The target is the T9SS type A sorting domain-containing protein from a Saprospiraceae bacterium.

Target sequence: MEFFPNPTEGQVTIRKSNVDLIIQDIKVVNTLNGLSHFETSGFTAKENEIKLYLDDIPAGAYYIQLQTNKGQMTKKIVKMQ

Starting binder sequence: MSEKLEKIRKIIRRYVRNVEAMGEPSEEALRRNVRNIIEKLRRMGYSKEEIRKAAEDLPEYYPEIPEERVREFLEELQ

Predicted structure:
């Protein structure tokens, strides 16, 4: 699973390493205060690439947390101004 | 009041833009996520009336938002 660009100015692409991966839940949380800036649940995202639009969240470091049909995955990203 | 409503509008807009990017959600999943966002906004201290007003005005401030996505919020807010 690839997350790019990192650092990002607002848009992050999530590219699947395996076509059988299904992303079900996404949560974006600030690493320092744990505040959630985006979350969904119960989706079936079958596309090879998913774009996240985070242009209106504060600059900082975030965890992108994914629930998938093959388990939970977490990636740290940096959002720049 | 307007600053408070704009904070609500931005949270709703971020949700809508990202949902639109995620492929083919079921109608049930959309309703559940709308309820979750409303609940989150309520926990942040926003009243149901404030959330409804922000959703009603959303297309005026963010014309790219599909009317259907706004209607989903209004239906859950009655």
């Amino acid at each position: 699973m690839e997350f790019f660009p990192n650092p990002t100015e607002g848009q992050v692409t999530i590219r699947k390493s395996n076509v059988d991966l299904i992303i079900q839940d996404i949560k974006v949380v600030n690493t320092l205060n744990g505040l959630s800036h985006f979350e969904t649940s119960g989706f079936t995202a079958k596309e090879n690439e998913i774009k996240l639009y985070l242009d209106d969240i504060p600059a900082g470091a975030y965890y992108i947390q994914l629930q998938t049909n093959k388990g939970q995955m977490t990636k740290k990203i940096v959002k720049m101004q | 009041m307007s600053e408070k409503l704009e904070k609500i509008r931005k949270i709703i807009r971020r949700y809508v833009r990202n949902v639109e990017a995620m492929g083919e959600p079921s109608e049930e999943a959309l309703r559940r996520n709308v309820r979750n966002i409303i609940e989150k906004l309520r926990r942040m201290g926003y009243s149901k009336e404030e959330i409804r007003k922000a959703a009603e005005d959303l297309p005026e401030y963010y014309p790219e938002i599909p009317e259907e996505r706004v209607r989903e919020f209004l239906e859950e807010l009655q």

All structures and binding effects described here are predicted by computation, not measured in a laboratory.

## Variant 1

In the binder's first helix, R14 hydrogen-bonds to the target's H37 backbone, pairs with D56 and rests against I57. Binder R17 meets target Y53 and D55, while binder N18 touches target F38 and L52 and hydrogen-bonds to the Y53 backbone. What do R14->M, R17->K and N18->E do?

Result: Predicted binding is greatly reduced, and the starting design remains the parent. No reliable complex emerges. Removing a positive charge and adding a negative one near the target's aspartates is a plausible cause.

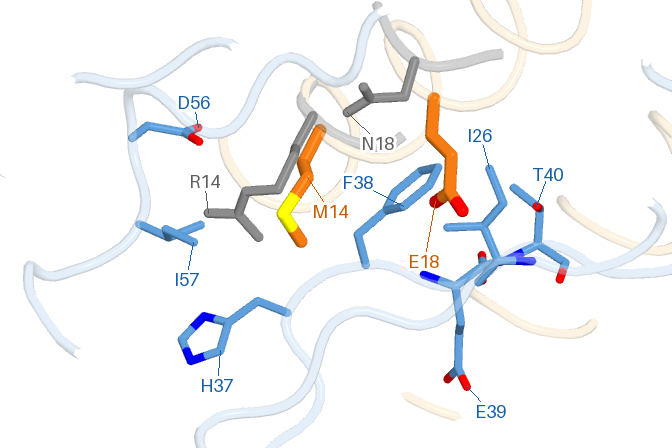
N18->E and R14->M overlaid on the parent's pose near target H37, F38 and D56, with old side chains gray, new ones orange and target residues blue. The close-ups each come from a single predicted structure, whose polar contacts are dashed; the description keeps to bonds found in a majority of the models.

## Variant 2

Toward the end of that helix, binder A21 touches target Y53, and binder M22 touches target I26 and F43. E24, in the following loop, has no lasting contact. How do A21->S, M22->L and E24->D fare?

Result: Predicted binding is improved, and this becomes the parent. S21 adds a hydrogen bond to the target's K51 backbone, and L22 reaches target T40 as well as I26 and F43. D24 stays unengaged, so the hydroxyl or the branched hydrophobic side chain probably accounts for the gain.

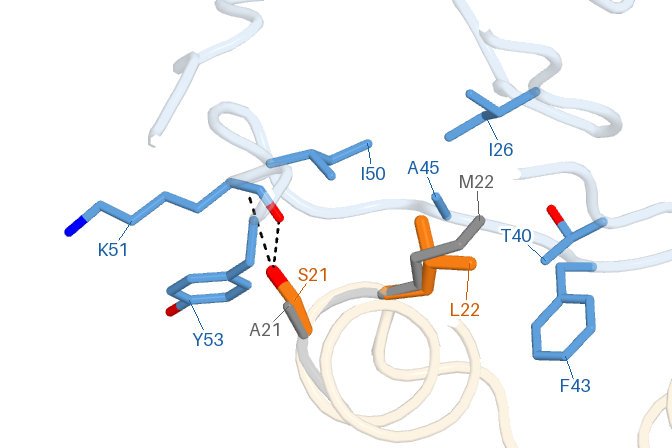
M22->L and A21->S with target I26, F43, K51 and Y53.

## Variant 3

Neither K7, in the binder's first helix, nor loop residue D24 holds a steady contact. What follows from K7->E and D24->E?

Result: Predicted binding is essentially unchanged, so the parent stays. Neither glutamate engages the target, which likely explains the tolerance.

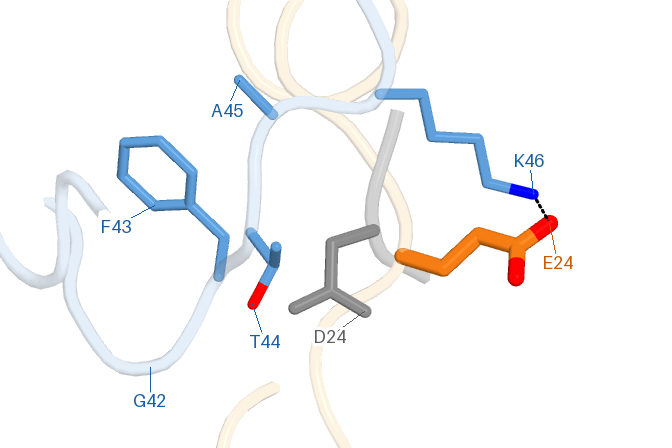
D24->E beside target F43, T44 and A45.

## Variant 4

Binder G23, in the loop, and D57, in the third helix, also lack stable contacts. What is the effect of G23->K and D57->E?

Result: The pair is predicted to strengthen binding and is carried forward. K23 lies against target E47, while E57 makes no contact. A positive side chain beside that acid may help, although no salt bridge is seen.

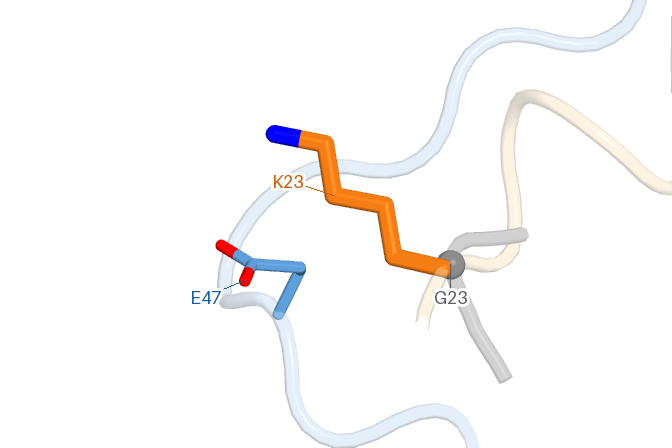
G23->K beside target E47.

## Variant 5

In the current parent, binder L22 nestles against target F43, A45 and I50, and third-helix E56 is unengaged. What happens with L22->F and E56->K?

Result: The mutations are predicted to be neutral and are not kept. F22 additionally reaches target I26 and T40, but binder N18 loses target L52, and binder Y15 moves from target T40 to F43. The patch seems to accept a ring by trading contacts.

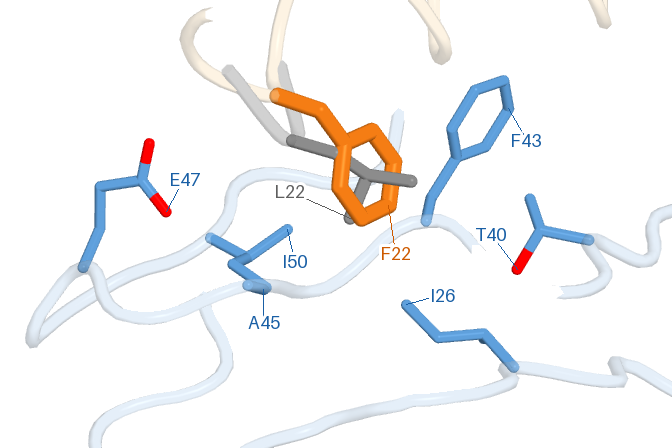
L22->F among target I26, T40, F43, A45 and I50.

## Variant 6

Binder K23 contacts target E47, while R32, in the second helix, only grazes target S41 and G42. How do K23->A and R32->I affect binding?

Result: They are predicted to weaken it, and the parent stays. A23 touches target A45 instead of E47, I32 has no steady partner, and binder Y15 leaves target T40. The loss fits a useful role for K23, though the arginine could matter too.

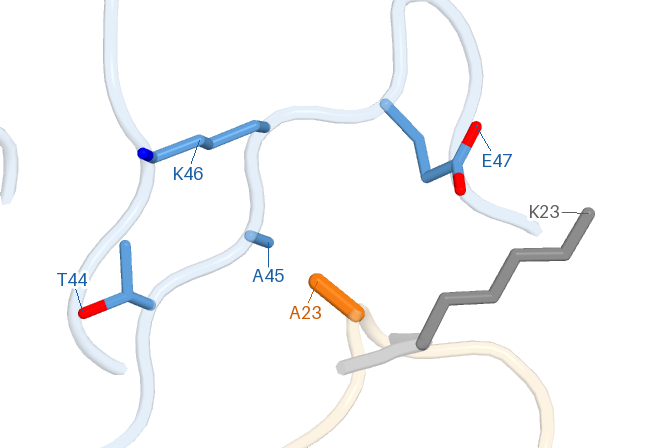
K23->A near target A45 and E47.

## Variant 7

Binder N33, in the second helix, sits against target T40 and F43 and hydrogen-bonds to the S41 backbone. Binder R17 pairs with target D55, and binder K23 touches target E47. What comes of R17->M, K23->R and N33->K?

Result: A large predicted loss leaves the parent in place. The binder has no dependable placement. Methionine cannot form the salt bridge, and lysine may be too long for asparagine's spot against the target loop.

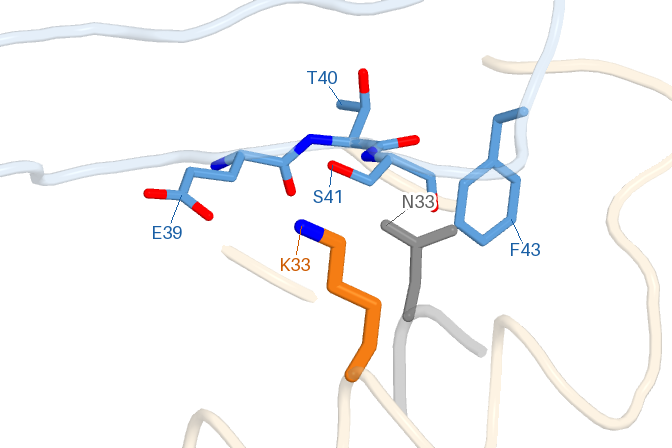
N33->K near target T40, S41 and F43.

## Variant 8

Binder R17 contacts target Y53 and D55, binder S21 hydrogen-bonds to the target's K51 backbone, and the binder's loop residue P25 has no steady partner. What do R17->H, S21->D and P25->W change?

Result: Predicted binding is sharply reduced, so none is kept. H17 retains target Y53, D21 hydrogen-bonds to Y53 instead of K51, and W25 reaches target T40 and F43. However, both H17 and binder R13 lack the parent's salt bridges to target D55, which may outweigh the added packing.

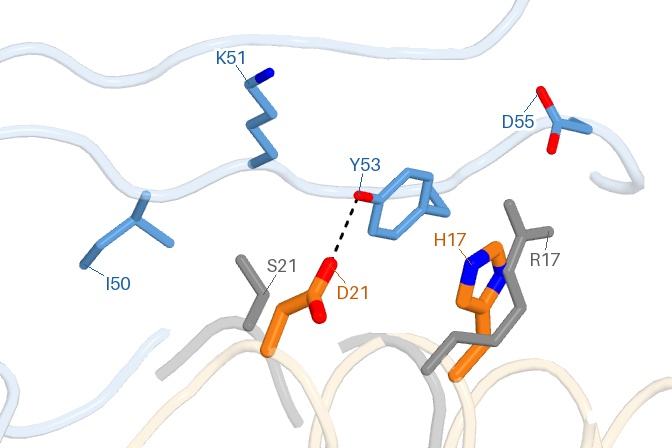
S21->D and R17->H with target K51, Y53 and D55.

## Variant 9

In the binder's first helix, K10 just brushes target D56, whereas R14 pairs with it and also contacts target H37 and I57. How do K10->S and R14->K perform?

Result: They are predicted to impair binding severely, and the parent stays. No convincing complex forms. Lysine keeps the charge at 14, so arginine's reach and broad hydrogen-bonding group may matter, though K10->S could contribute.

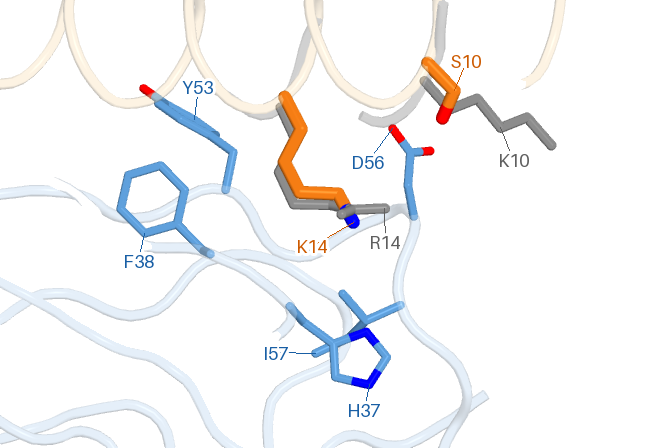
R14->K and K10->S near target H37, D56 and I57.

## Variant 10

Binder L22 rests on target F43, A45 and I50, and binder N33 contacts target T40, S41 and F43. What is the outcome of L22->A and N33->Q?

Result: The pair is predicted to be strongly deleterious and is dropped. The binding pose is uncertain. Alanine probably leaves the hydrophobic patch underfilled, and glutamine may hold its amide too far out.

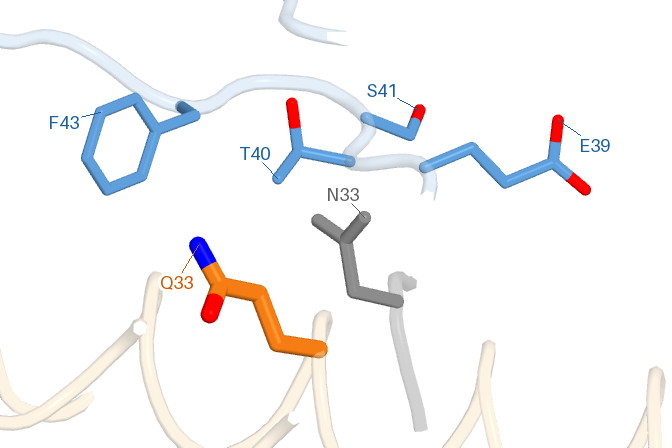
N33->Q beside target T40, S41 and F43.

## Variant 11

Binder K10 lies at the fringe of target D56, and binder N33 hydrogen-bonds to the target's S41 backbone. What about K10->E with N33->R?

Result: Predicted binding falls steeply, with no trustworthy pose, and the parent is retained. Glutamate could repel target D56, and arginine could crowd the target loop.

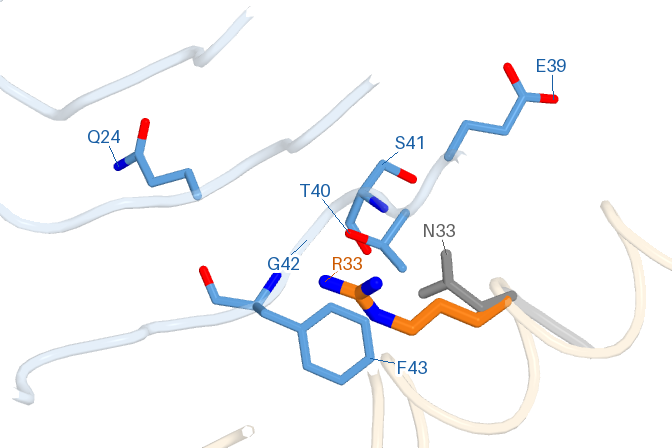
N33->R overlaid on the parent's pose near target T40, S41 and F43.

## Variant 12

Binder R17 engages target Y53 and D55. In the binder's second helix, A29 touches target F43, and K40 hydrogen-bonds to the target's S36 backbone. How do R17->W, A29->P and K40->R fare?

Result: This is a major predicted loss, and the parent stays. The complex cannot be modelled with confidence. Tryptophan cannot form a salt bridge with target D55, and proline may distort the helix.

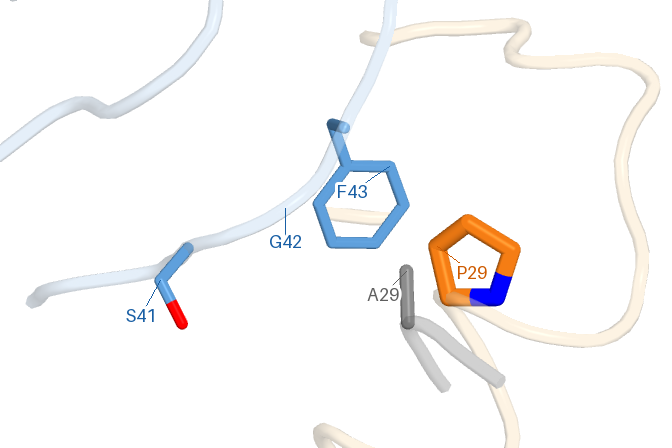
A29->P near target S41, G42 and F43.

## Variant 13

Binder V19, in the first helix, contacts target F43, while R69, in the fourth, has no lasting contact. What do V19->I and R69->K bring?

Result: They give a predicted gain and form the new parent. I19 meets target F38 instead of F43. Binder Y15 shifts from target T40 to H37 and F38, binder R14 adds packing against target D56, and binder L30 leaves target F43. Since K69 stays unengaged, the larger isoleucine plausibly reseats the helix along the target strand.

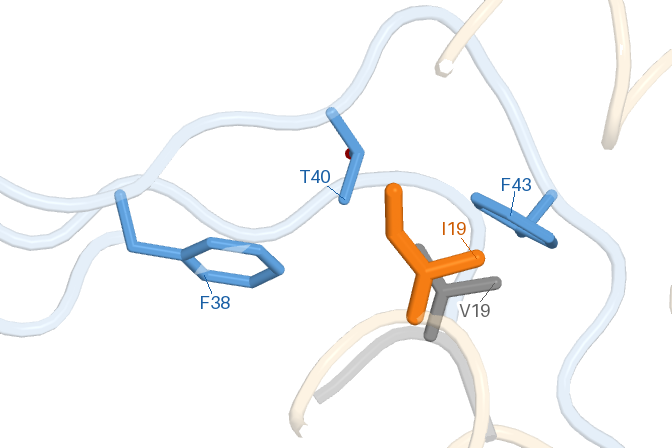
V19->I with target F38, T40 and F43.

## Variant 14

Binder I37 in the second helix, R71 in the fourth and Q78 at the chain's end all lack steady target contacts. What follows from I37->V, R71->E and Q78->R?

Result: Predicted binding is much reduced, and the parent stands. The new residues make no stable contacts either, yet binder Y15 loses target H37 and F38, and binder L30 returns to target F43. Direct contacts do not explain this; altered packing within the binder is one possibility.

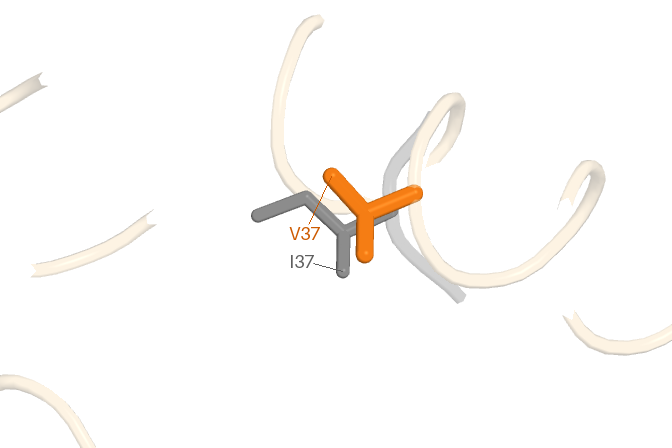
I37->V, with no target residue close enough to be drawn.

## Variant 15

Binder K10 skims target D56, and binder L22 now contacts target F43 and I50. What is the effect of K10->R and L22->Q?

Result: The variant is predicted to weaken binding greatly and is set aside. R10 remains peripheral, while Q22 keeps target F43 but loses I50. Binder Y15 also loses target H37, and binder I19 loses target F38. A polar amide probably suits this hydrophobic patch poorly.

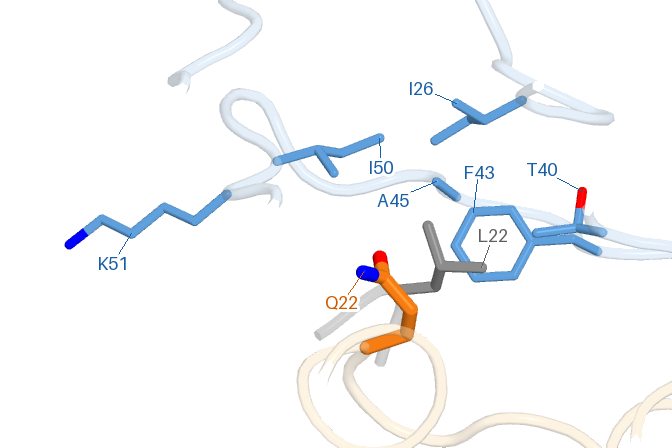
L22->Q near target I26, F43 and I50.

## Variant 16

Binder Y15 lies along target H37, F38 and E39, hydrogen-bonding to E39, and binder L22 touches target F43 and I50. What happens with Y15->I and L22->F?

Result: The pair is predicted to be highly deleterious, so the parent stays. F22 spreads onto target I26, F38, T40 and L52, but I15 holds only F38, which binder I19 loses. Because L22->F was tolerated in variant 5, the missing tyrosine is the likelier cause, although F22 might also compete with the newer I19.

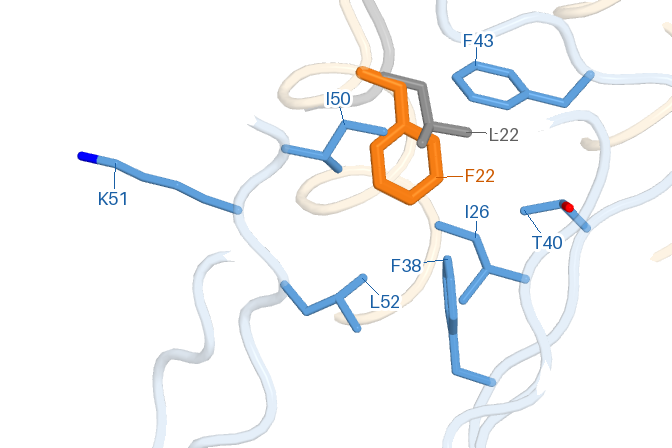
L22->F among target I26, F38, F43, I50 and L52.

## Variant 17

Along the binder's second helix, N33 hydrogen-bonds to the backbone of target S41 and G42, and N36 to target S41. Binder K40 bonds to the target's S36 backbone and pairs with E39. What do N33->Q, N36->S and K40->F do?

Result: They produce a large predicted loss and are not kept. Q33 retains the bond to target S41 but not G42, while binder S36 and F40 make only glancing contact. Binder Y15 also loses its packing on target H37 and E39. Thinning this polar network probably loosens the interface.

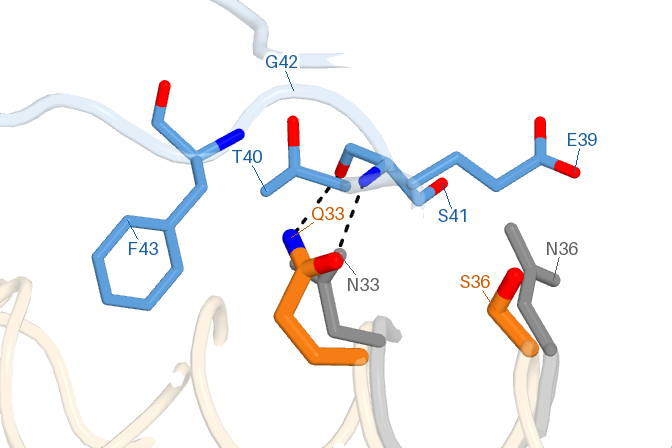
N33->Q and N36->S beside target E39, T40, S41 and G42.

## What the predictions favor

The best design is variant 13, predicted to bind far better than the start, with a confidently modelled interface. It carries A21->S, M22->L, G23->K, E24->D, V19->I, D57->E and R69->K.

Final binder sequence: MSEKLEKIRKIIRRYVRNIESLKDPSEEALRRNVRNIIEKLRRMGYSKEEIRKAAEELPEYYPEIPEEKVREFLEELQ

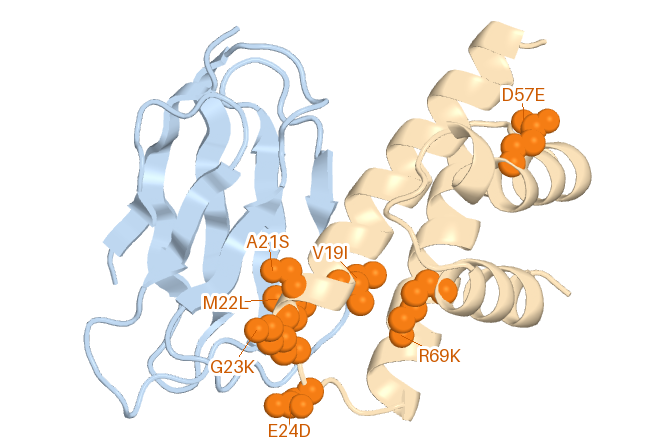
The final complex, with the target pale blue, the binder pale orange and side chains that differ from the start as orange spheres.

Because mutations came in groups, individual roles are inferred. The predictions favor arginines at binder positions 13, 14 and 17, facing target D55 and D56. They favor hydrophobic side chains at binder 19 and 22, with isoleucine against target F38 and leucine against F43 and I50, beside binder Y15 along target H37 to E39.

Compact polar residues suit the target's exposed backbone: binder N18 at Y53, S21 at K51, and N33 at S41 and G42, supported by binder R32 and N36. Lysines at binder 23 and 40 complement target E47 and E39.

The predictions argue against replacing R14, R17 or Y15, lengthening N33, or making position 22 small or polar. Even mutations away from the interface call for care, since they can accompany a large predicted loss.